The binder covers a mostly helical surface of an AsnC family transcriptional regulator from Exiguobacterium. One helix runs into a loop and the start of a strand, and a second helix lies alongside.

Target sequence: MDQIDQQIVRILQDDARIPWSELGRQIGLSAPAVIERVRKMEDAGIIEGFRAVINPEALAQGLLAIVMFEETRCAGLIEFCKGHPEVVECHRLTGSYNFMVKLQTASVATLERFLDDASVYGKPSTWIRLSTPVPFTGYTI

The starting binder is a nanobody (VHH): EVQLVESGGGLVQTGDSLRLSCAASGSSVSPLMMAWFRQAPGKQRELVARVYGSGYAEYADFAKVRFTISRDTAKQTVYLQMSSLRPEDTAVYYCAVFYNRRYYWGQGTQVTVSS

This is the structural model for those sequences.
Amino acid sequence: MDQIDQQIVRILQDDARIPWSELGRQIGLSAPAVIERVRKMEDAGIIEGFRAVINPEALAQGLLAIVMFEETRCAGLIEFCKGHPEVVECHRLTGSYNFMVKLQTASVATLERFLDDASVYGKPSTWIRLSTPVPFTGYTI
Amino acid sequence: EVQLVESGGGLVQTGDSLRLSCAASGSSVSPLMMAWFRQAPGKQRELVARVYGSGYAEYADFAKVRFTISRDTAKQTVYLQMSSLRPEDTAVYYCAVFYNRRYYWGQGTQVTVSS
């Protein structure tokens, strides 16, 4: 990834809807040149995609919980998480807590149902997110 | 690979009841959330109801009073009991299973409610 590609990625992390002509104007390239570089970065797997960032409260899913599991039935827990639409991330970890699950759900009641269902696959420990002082907005380039 | 086969659709009259069934084969669906969706002519596919592995169910507002979703884990089957049917319930009803961030669909069963 050269310096021009790095500039493109910095701009796209801030505004993925920027018109290609405007992006080109900011970095001294034509729109076709920008398009080609973005396509090459997508082909190379440097840019993995573009997605809308959704406010979970608009989906009536305003409660975020971090659920750590220990003593896990690993394959079963993975399949359970893949089959549960409120699981937004599931990470396998080193150490005694083998998995961390981010659950985006509607309420303490739906959180409790998740925990009851998931307890077949491991021993959960739960933290409810109070706030996110530093959200993910991209990588420093 | 999971295969879903819906049955139980048909032509009924306003006020009638109908029970839809969806059999899953190929893989176990017991931990997976399953759902019924419907698509009326000229409209987008919409959620009717969903049921989690535990049997906990959630409903769209239009379905809360008149429809009941349930599952039989031993038979790998999900049901939609529909009562007090109205002409606006006319649609193709689709069974779905949620896996790995997306829905997988059956072929659908037609429900037609005449006045």

Numbering is sequential along each chain and follows no antibody scheme. All structures and binding outcomes here are computed, and none is measured. Each mutant is built on the running best and compared with it.

## Mutant 1: Y52F

Q: Is Y52F, in CDR2, predicted to help engage the target?

A: Yes, it is beneficial. Y52 rests against the target's loop residues H84 and P85, and F52 keeps the H84 contact. The hydroxyl has no hydrogen-bond partner on the target, so removing it may spare the cost of shedding its water. Y52F joins the running best.

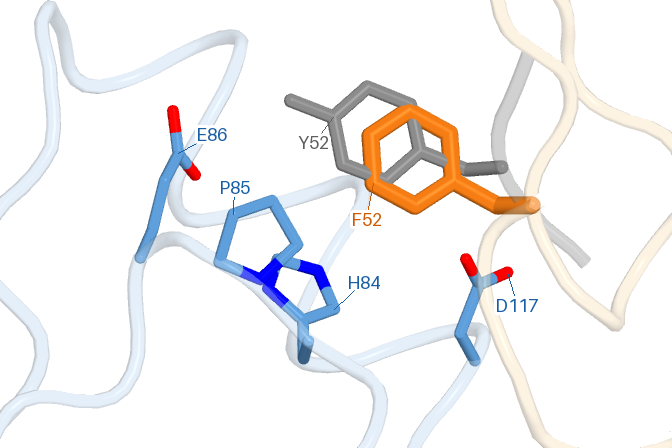
Y52F near target H84, P85, E86 and D117, with the old side chain gray, the new one orange and the target's residues blue. Each close-up shows one of several predicted models, with close polar atoms joined by dashes; the text counts only contacts that most of the models share.

## Mutant 2: F98Y

Q: What does F98Y, in CDR3, do to the modelled interaction?

A: Nothing notable. Either ring lies against the target's G83, H84 and P85, and the added hydroxyl finds no partner. F98 stays.

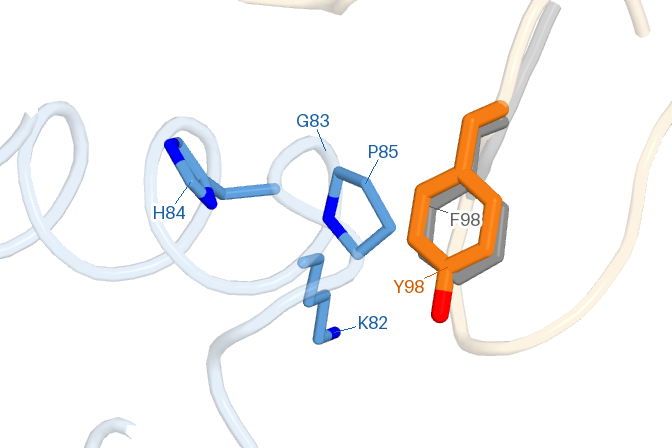
F98Y beside target K82, G83, H84 and P85.

## Mutant 3: Y56L

Q: Does Y56L, in CDR2, enhance predicted binding?

A: No, it reduces binding. Y56 leans on the target's R113 and hydrogen-bonds to it, while leucine keeps only the packing. An aromatic ring with a polar tip probably suits arginine's flat, charged end better. Y56 stays.

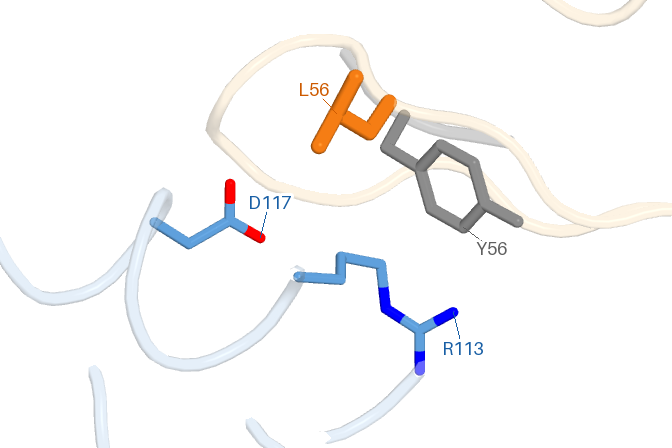
Y56L with target R113 and D117.

## Mutant 4: L32N

Q: Would ordering L32N, in CDR1, be expected to give me a better binder?

A: No, a worse one. Leucine covers the target's G83, whereas asparagine moves toward F80. The binder also loses M33's backbone hydrogen bond to G83, F98's contact with G83 and Y56's hydrogen bond to R113. A short polar side chain seems to unsettle the surrounding fit, and L32 stays.

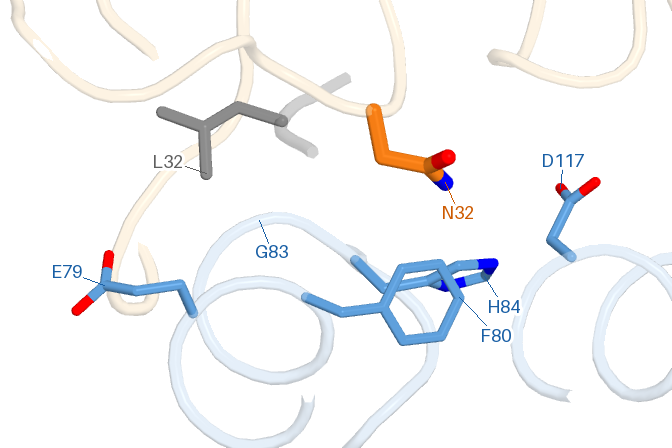
L32N among target E79, F80, G83, H84 and D117.

## Mutant 5: L32Y

Q: Can L32Y be regarded as beneficial in the model?

A: Yes, it can. Tyrosine covers the target's G83 as leucine does, and also reaches E79, touching it and forming a hydrogen bond. Glycine has no side chain, which plausibly leaves room for a longer residue to lie across the helix. L32Y is carried forward.

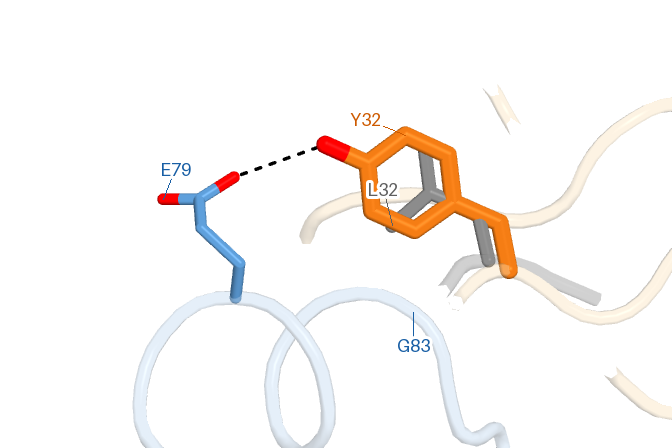
L32Y with target E79 and G83.

## Mutant 6: P31A

Q: How does P31A, in CDR1, affect the predicted interaction?

A: The interaction holds. Proline only grazes the target's F80, G83 and Y121, and alanine settles against F80. Either small nonpolar residue appears adequate, so P31 stays.

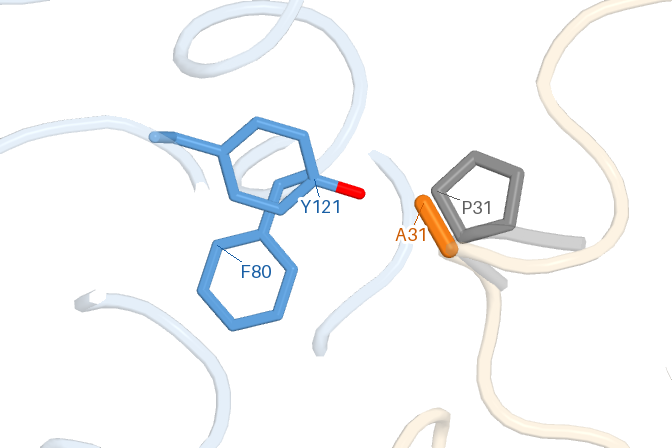
P31A near target F80 and Y121.

## Mutant 7: F52T

Q: Is F52T predicted to enhance binding?

A: No, it weakens binding. In the running best, F52 touches the target's H84 and P85. Threonine leaves them to contact and hydrogen-bond with D117, and a salt bridge between binder R50 and target E86 disappears. The new bond apparently cannot repay these losses. F52 stays.

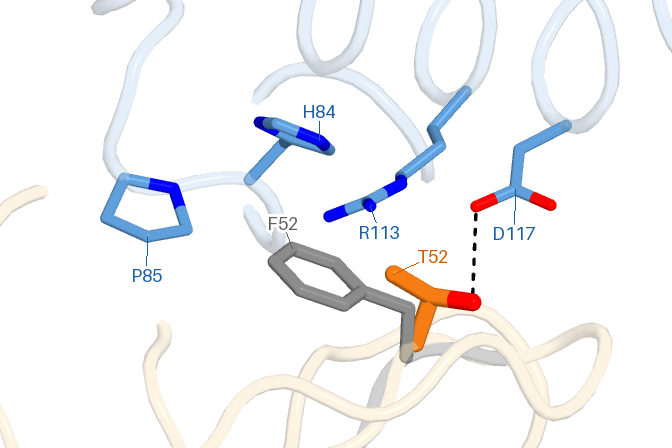
F52T with target H84, P85, R113 and D117.

## Mutant 8: Y32W and S54A

Q: Should I expect a better binder from Y32W in CDR1 together with S54A in CDR2?

A: No, a far worse one. Tryptophan gives up the target's E79 and shifts onto F80, H84 and D117, with its backbone hydrogen-bonded to G83. Alanine loses serine's hydrogen bond to D117. Binder M33 also loses its bond to G83, R50 its bridge to E86, and F52 its contact with H84. The bulky ring may displace the loops, but neither edit can be blamed separately. Both are dropped.

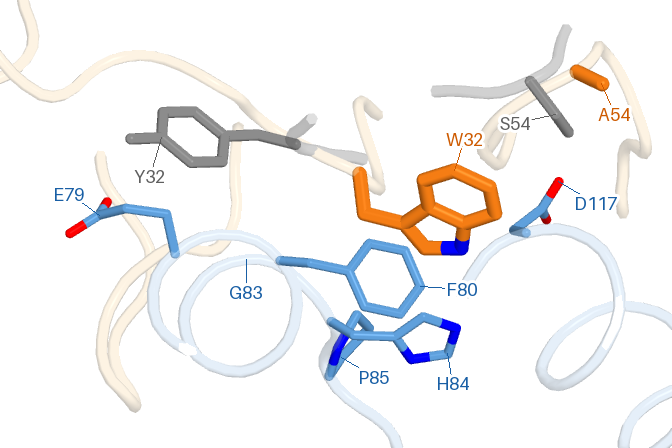
Y32W and S54A with target E79, F80, G83, H84, P85 and D117.

## Mutant 9: R101K

Q: Is R101K, in CDR3, computed to benefit target engagement?

A: No, it is inconsequential. Arginine hydrogen-bonds to the backbone of the target's V88, and lysine to that of both V87 and V88. Either long, positive side chain seems able to reach this strand. R101 stays.

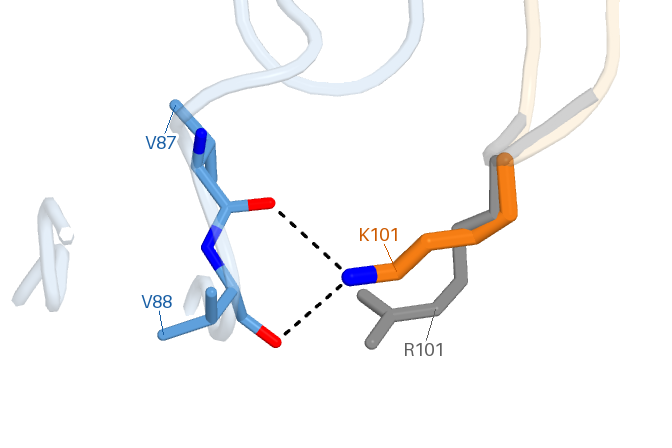
R101K beside target V87 and V88.

## Mutant 10: E58Q

Q: What is E58Q, in CDR2, expected to do to the interaction?

A: Very little. Glutamate and glutamine both just brush the target's T110, and removing the negative charge carries no evident cost. E58 stays.

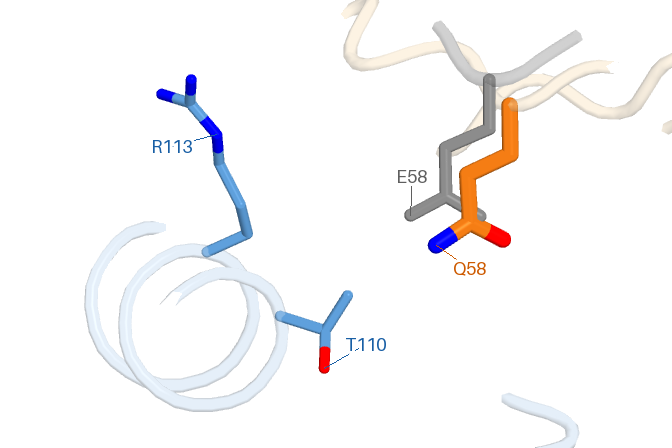
E58Q near target T110 and R113.

## Mutant 11: Y32E

Q: Does Y32E enhance binding in the model?

A: No, it reduces binding. Glutamate loses tyrosine's hold on the target's E79 and sits against F80, G83 and H84, close to the negative D117. Binder M33's bond to G83, F98's contact with G83 and R50's bridge to E86 all go. Charge repulsion probably contributes, although neutral asparagine also fares poorly here. Y32 stays.

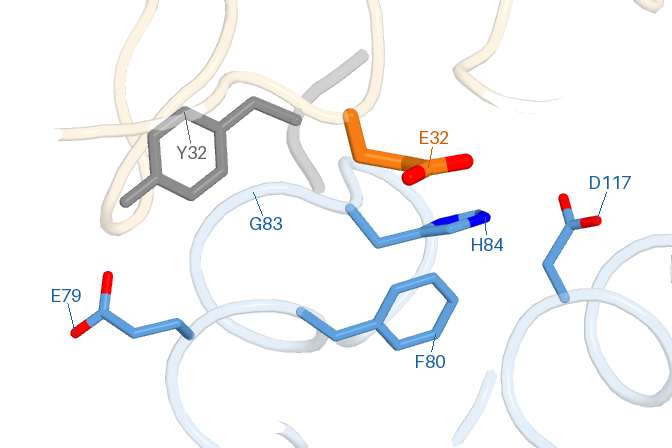
Y32E among target E79, F80, G83, H84 and D117.

## Mutant 12: Y32M

Q: Would ordering Y32M give me a better predicted binder?

A: No, an equivalent one. Methionine covers the target's G83 without tyrosine's hydrogen bond to E79, so that bond looks dispensable. A long, largely nonpolar side chain may be what matters, though the contacts do not explain why leucine falls short. Y32 stays.

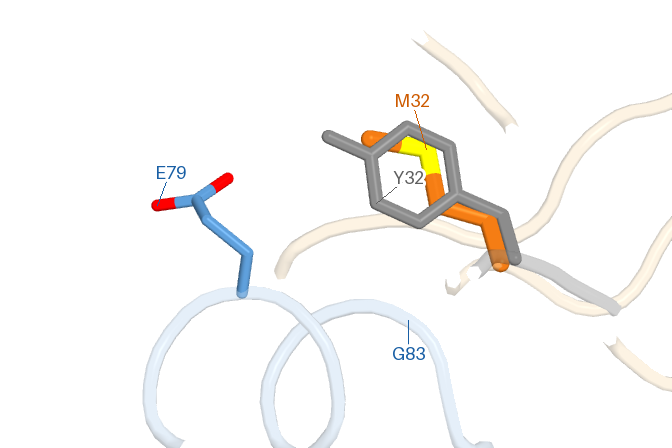
Y32M with target E79 and G83.

## Mutant 13: F52D

Q: Can F52D be expected to benefit engagement?

A: No, it is highly detrimental. Phenylalanine lies against the target's H84 and P85, but with aspartate the binder cannot be placed reliably, so its contacts are unknown. Losing the ring and adding negative charge near the target's D117 is a plausible cause. F52 stays.

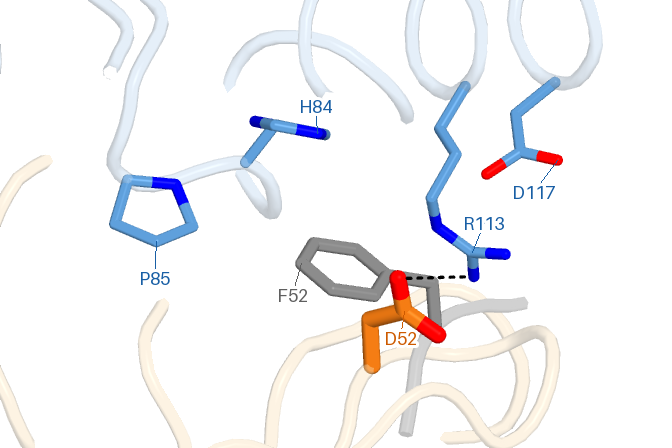
F52D with target H84, P85, R113 and D117.

## Mutant 14: E58K

Q: What does E58K do to the computed interaction?

A: It loosens it. Lysine skims the target's T110 just as glutamate does, but the bridge from binder R50 to target E86 is lost. Since glutamine is tolerated, the likely problem is added positive charge near binder R50 and target R113. E58 stays.

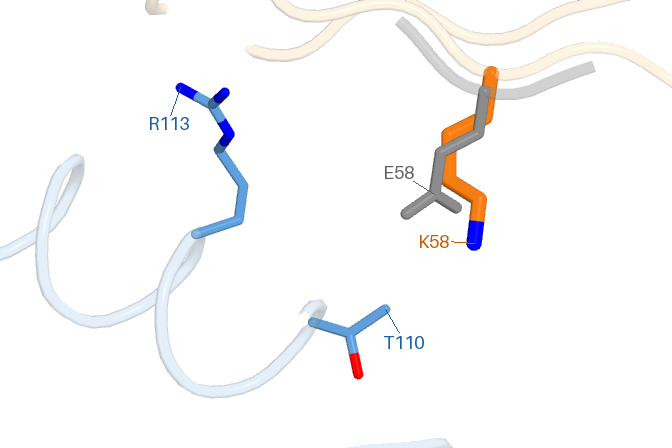
E58K near target T110 and R113.

## Mutant 15: F52H

Q: Does the F52H mutant strengthen predicted binding?

A: No, it weakens it. Histidine keeps the contact with the target's H84 but not with P85. As with tyrosine, threonine and aspartate, a more polar side chain seems less suited to this spot than a plain hydrophobic ring. F52 stays.

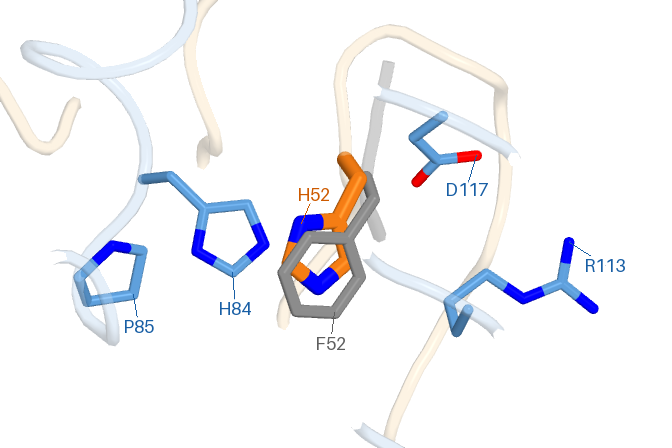
F52H with target H84, P85, R113 and D117.

## Mutant 16: F98E

Q: If I order F98E, is it predicted to be a better binder?

A: No, a far worse one. Phenylalanine spans the target's G83, H84 and P85, while the glutamate mutant has no trustworthy bound position. Given that tyrosine is tolerated, the patch probably favors a broad ring over a charge that must give up its water. F98 stays.

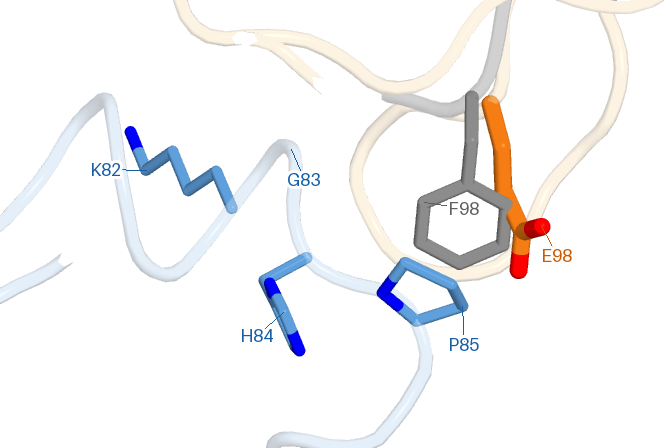
F98E with target K82, G83, H84 and P85.

## Mutant 17: G53P and S54R

Q: Are G53P and S54R together, in CDR2, predicted to be beneficial?

A: Yes, they are. Glycine makes no lasting target contact, whereas proline nestles against the target's F80 and D117. Serine's hydrogen bond to D117 gives way to one from R54's backbone, and the arginine also lies along D117 and hydrogen-bonds to the backbone of D116. Binder P31 gains contact with F80, although R50 loses its bridge to E86. Proline may stiffen the loop while arginine complements an acidic helix face, but their contributions cannot be separated. Both are carried forward.

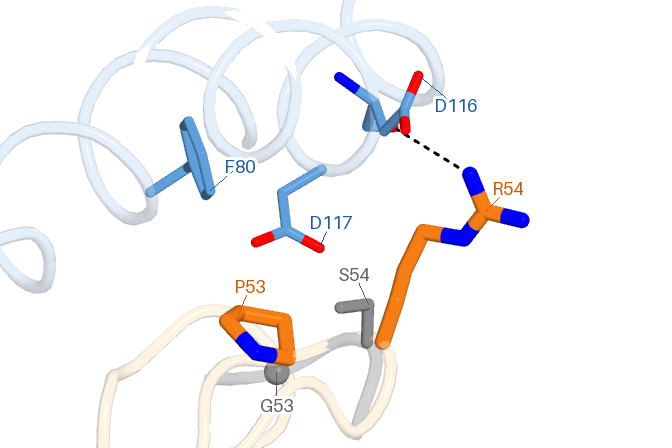
G53P and S54R with target F80, D116 and D117.

## What this target wants

The overall best design carries L32Y, Y52F, G53P and S54R. It is predicted to bind far better than the start, with a confidently modelled interface.

Final sequence: EVQLVESGGGLVQTGDSLRLSCAASGSSVSPYMMAWFRQAPGKQRELVARVFPRGYAEYADFAKVRFTISRDTAKQTVYLQMSSLRPEDTAVYYCAVFYNRRYYWGQGTQVTVSS

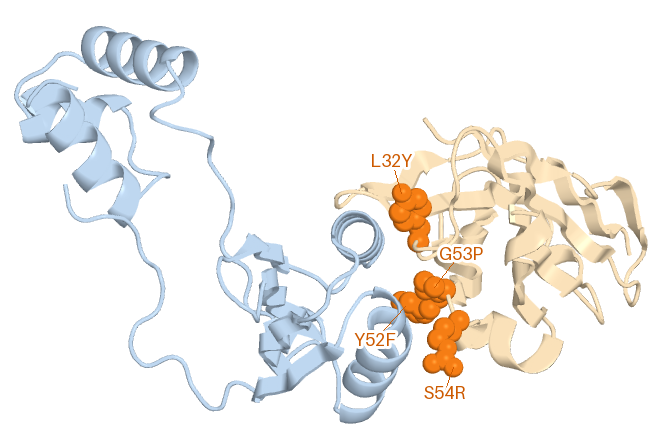
The whole final complex, with the target pale blue, the binder pale orange and the side chains that differ from the start as orange spheres.

The predictions favor largely nonpolar cover over the target's G83, H84 and P85. On the binder, that means tyrosine or methionine at 32, phenylalanine at 52, and phenylalanine or tyrosine at 98. Backbone hydrogen bonds from binder M33 to target G83 and from binder N100 to target K82 frame this patch, and binder Y99 bonds to target E79, though none of these positions is edited.

Along the second helix, the predictions favor tyrosine over leucine at binder 56, against target R113, and the P53 and R54 pair against target F80, D116 and D117. Binder E58 forms a salt bridge with R113 in the final model, although glutamine does as well in an earlier background. Binder 31 accepts proline or alanine, and 101 accepts arginine or lysine.

The predictions disfavor acidic residues at binder 32, 52 and 98, asparagine at 32, polar replacements at 52, lysine at 58, and Y32W combined with S54A. Overall, they reward a close fit over the target's helix end and loop more consistently than any single side-chain hydrogen bond.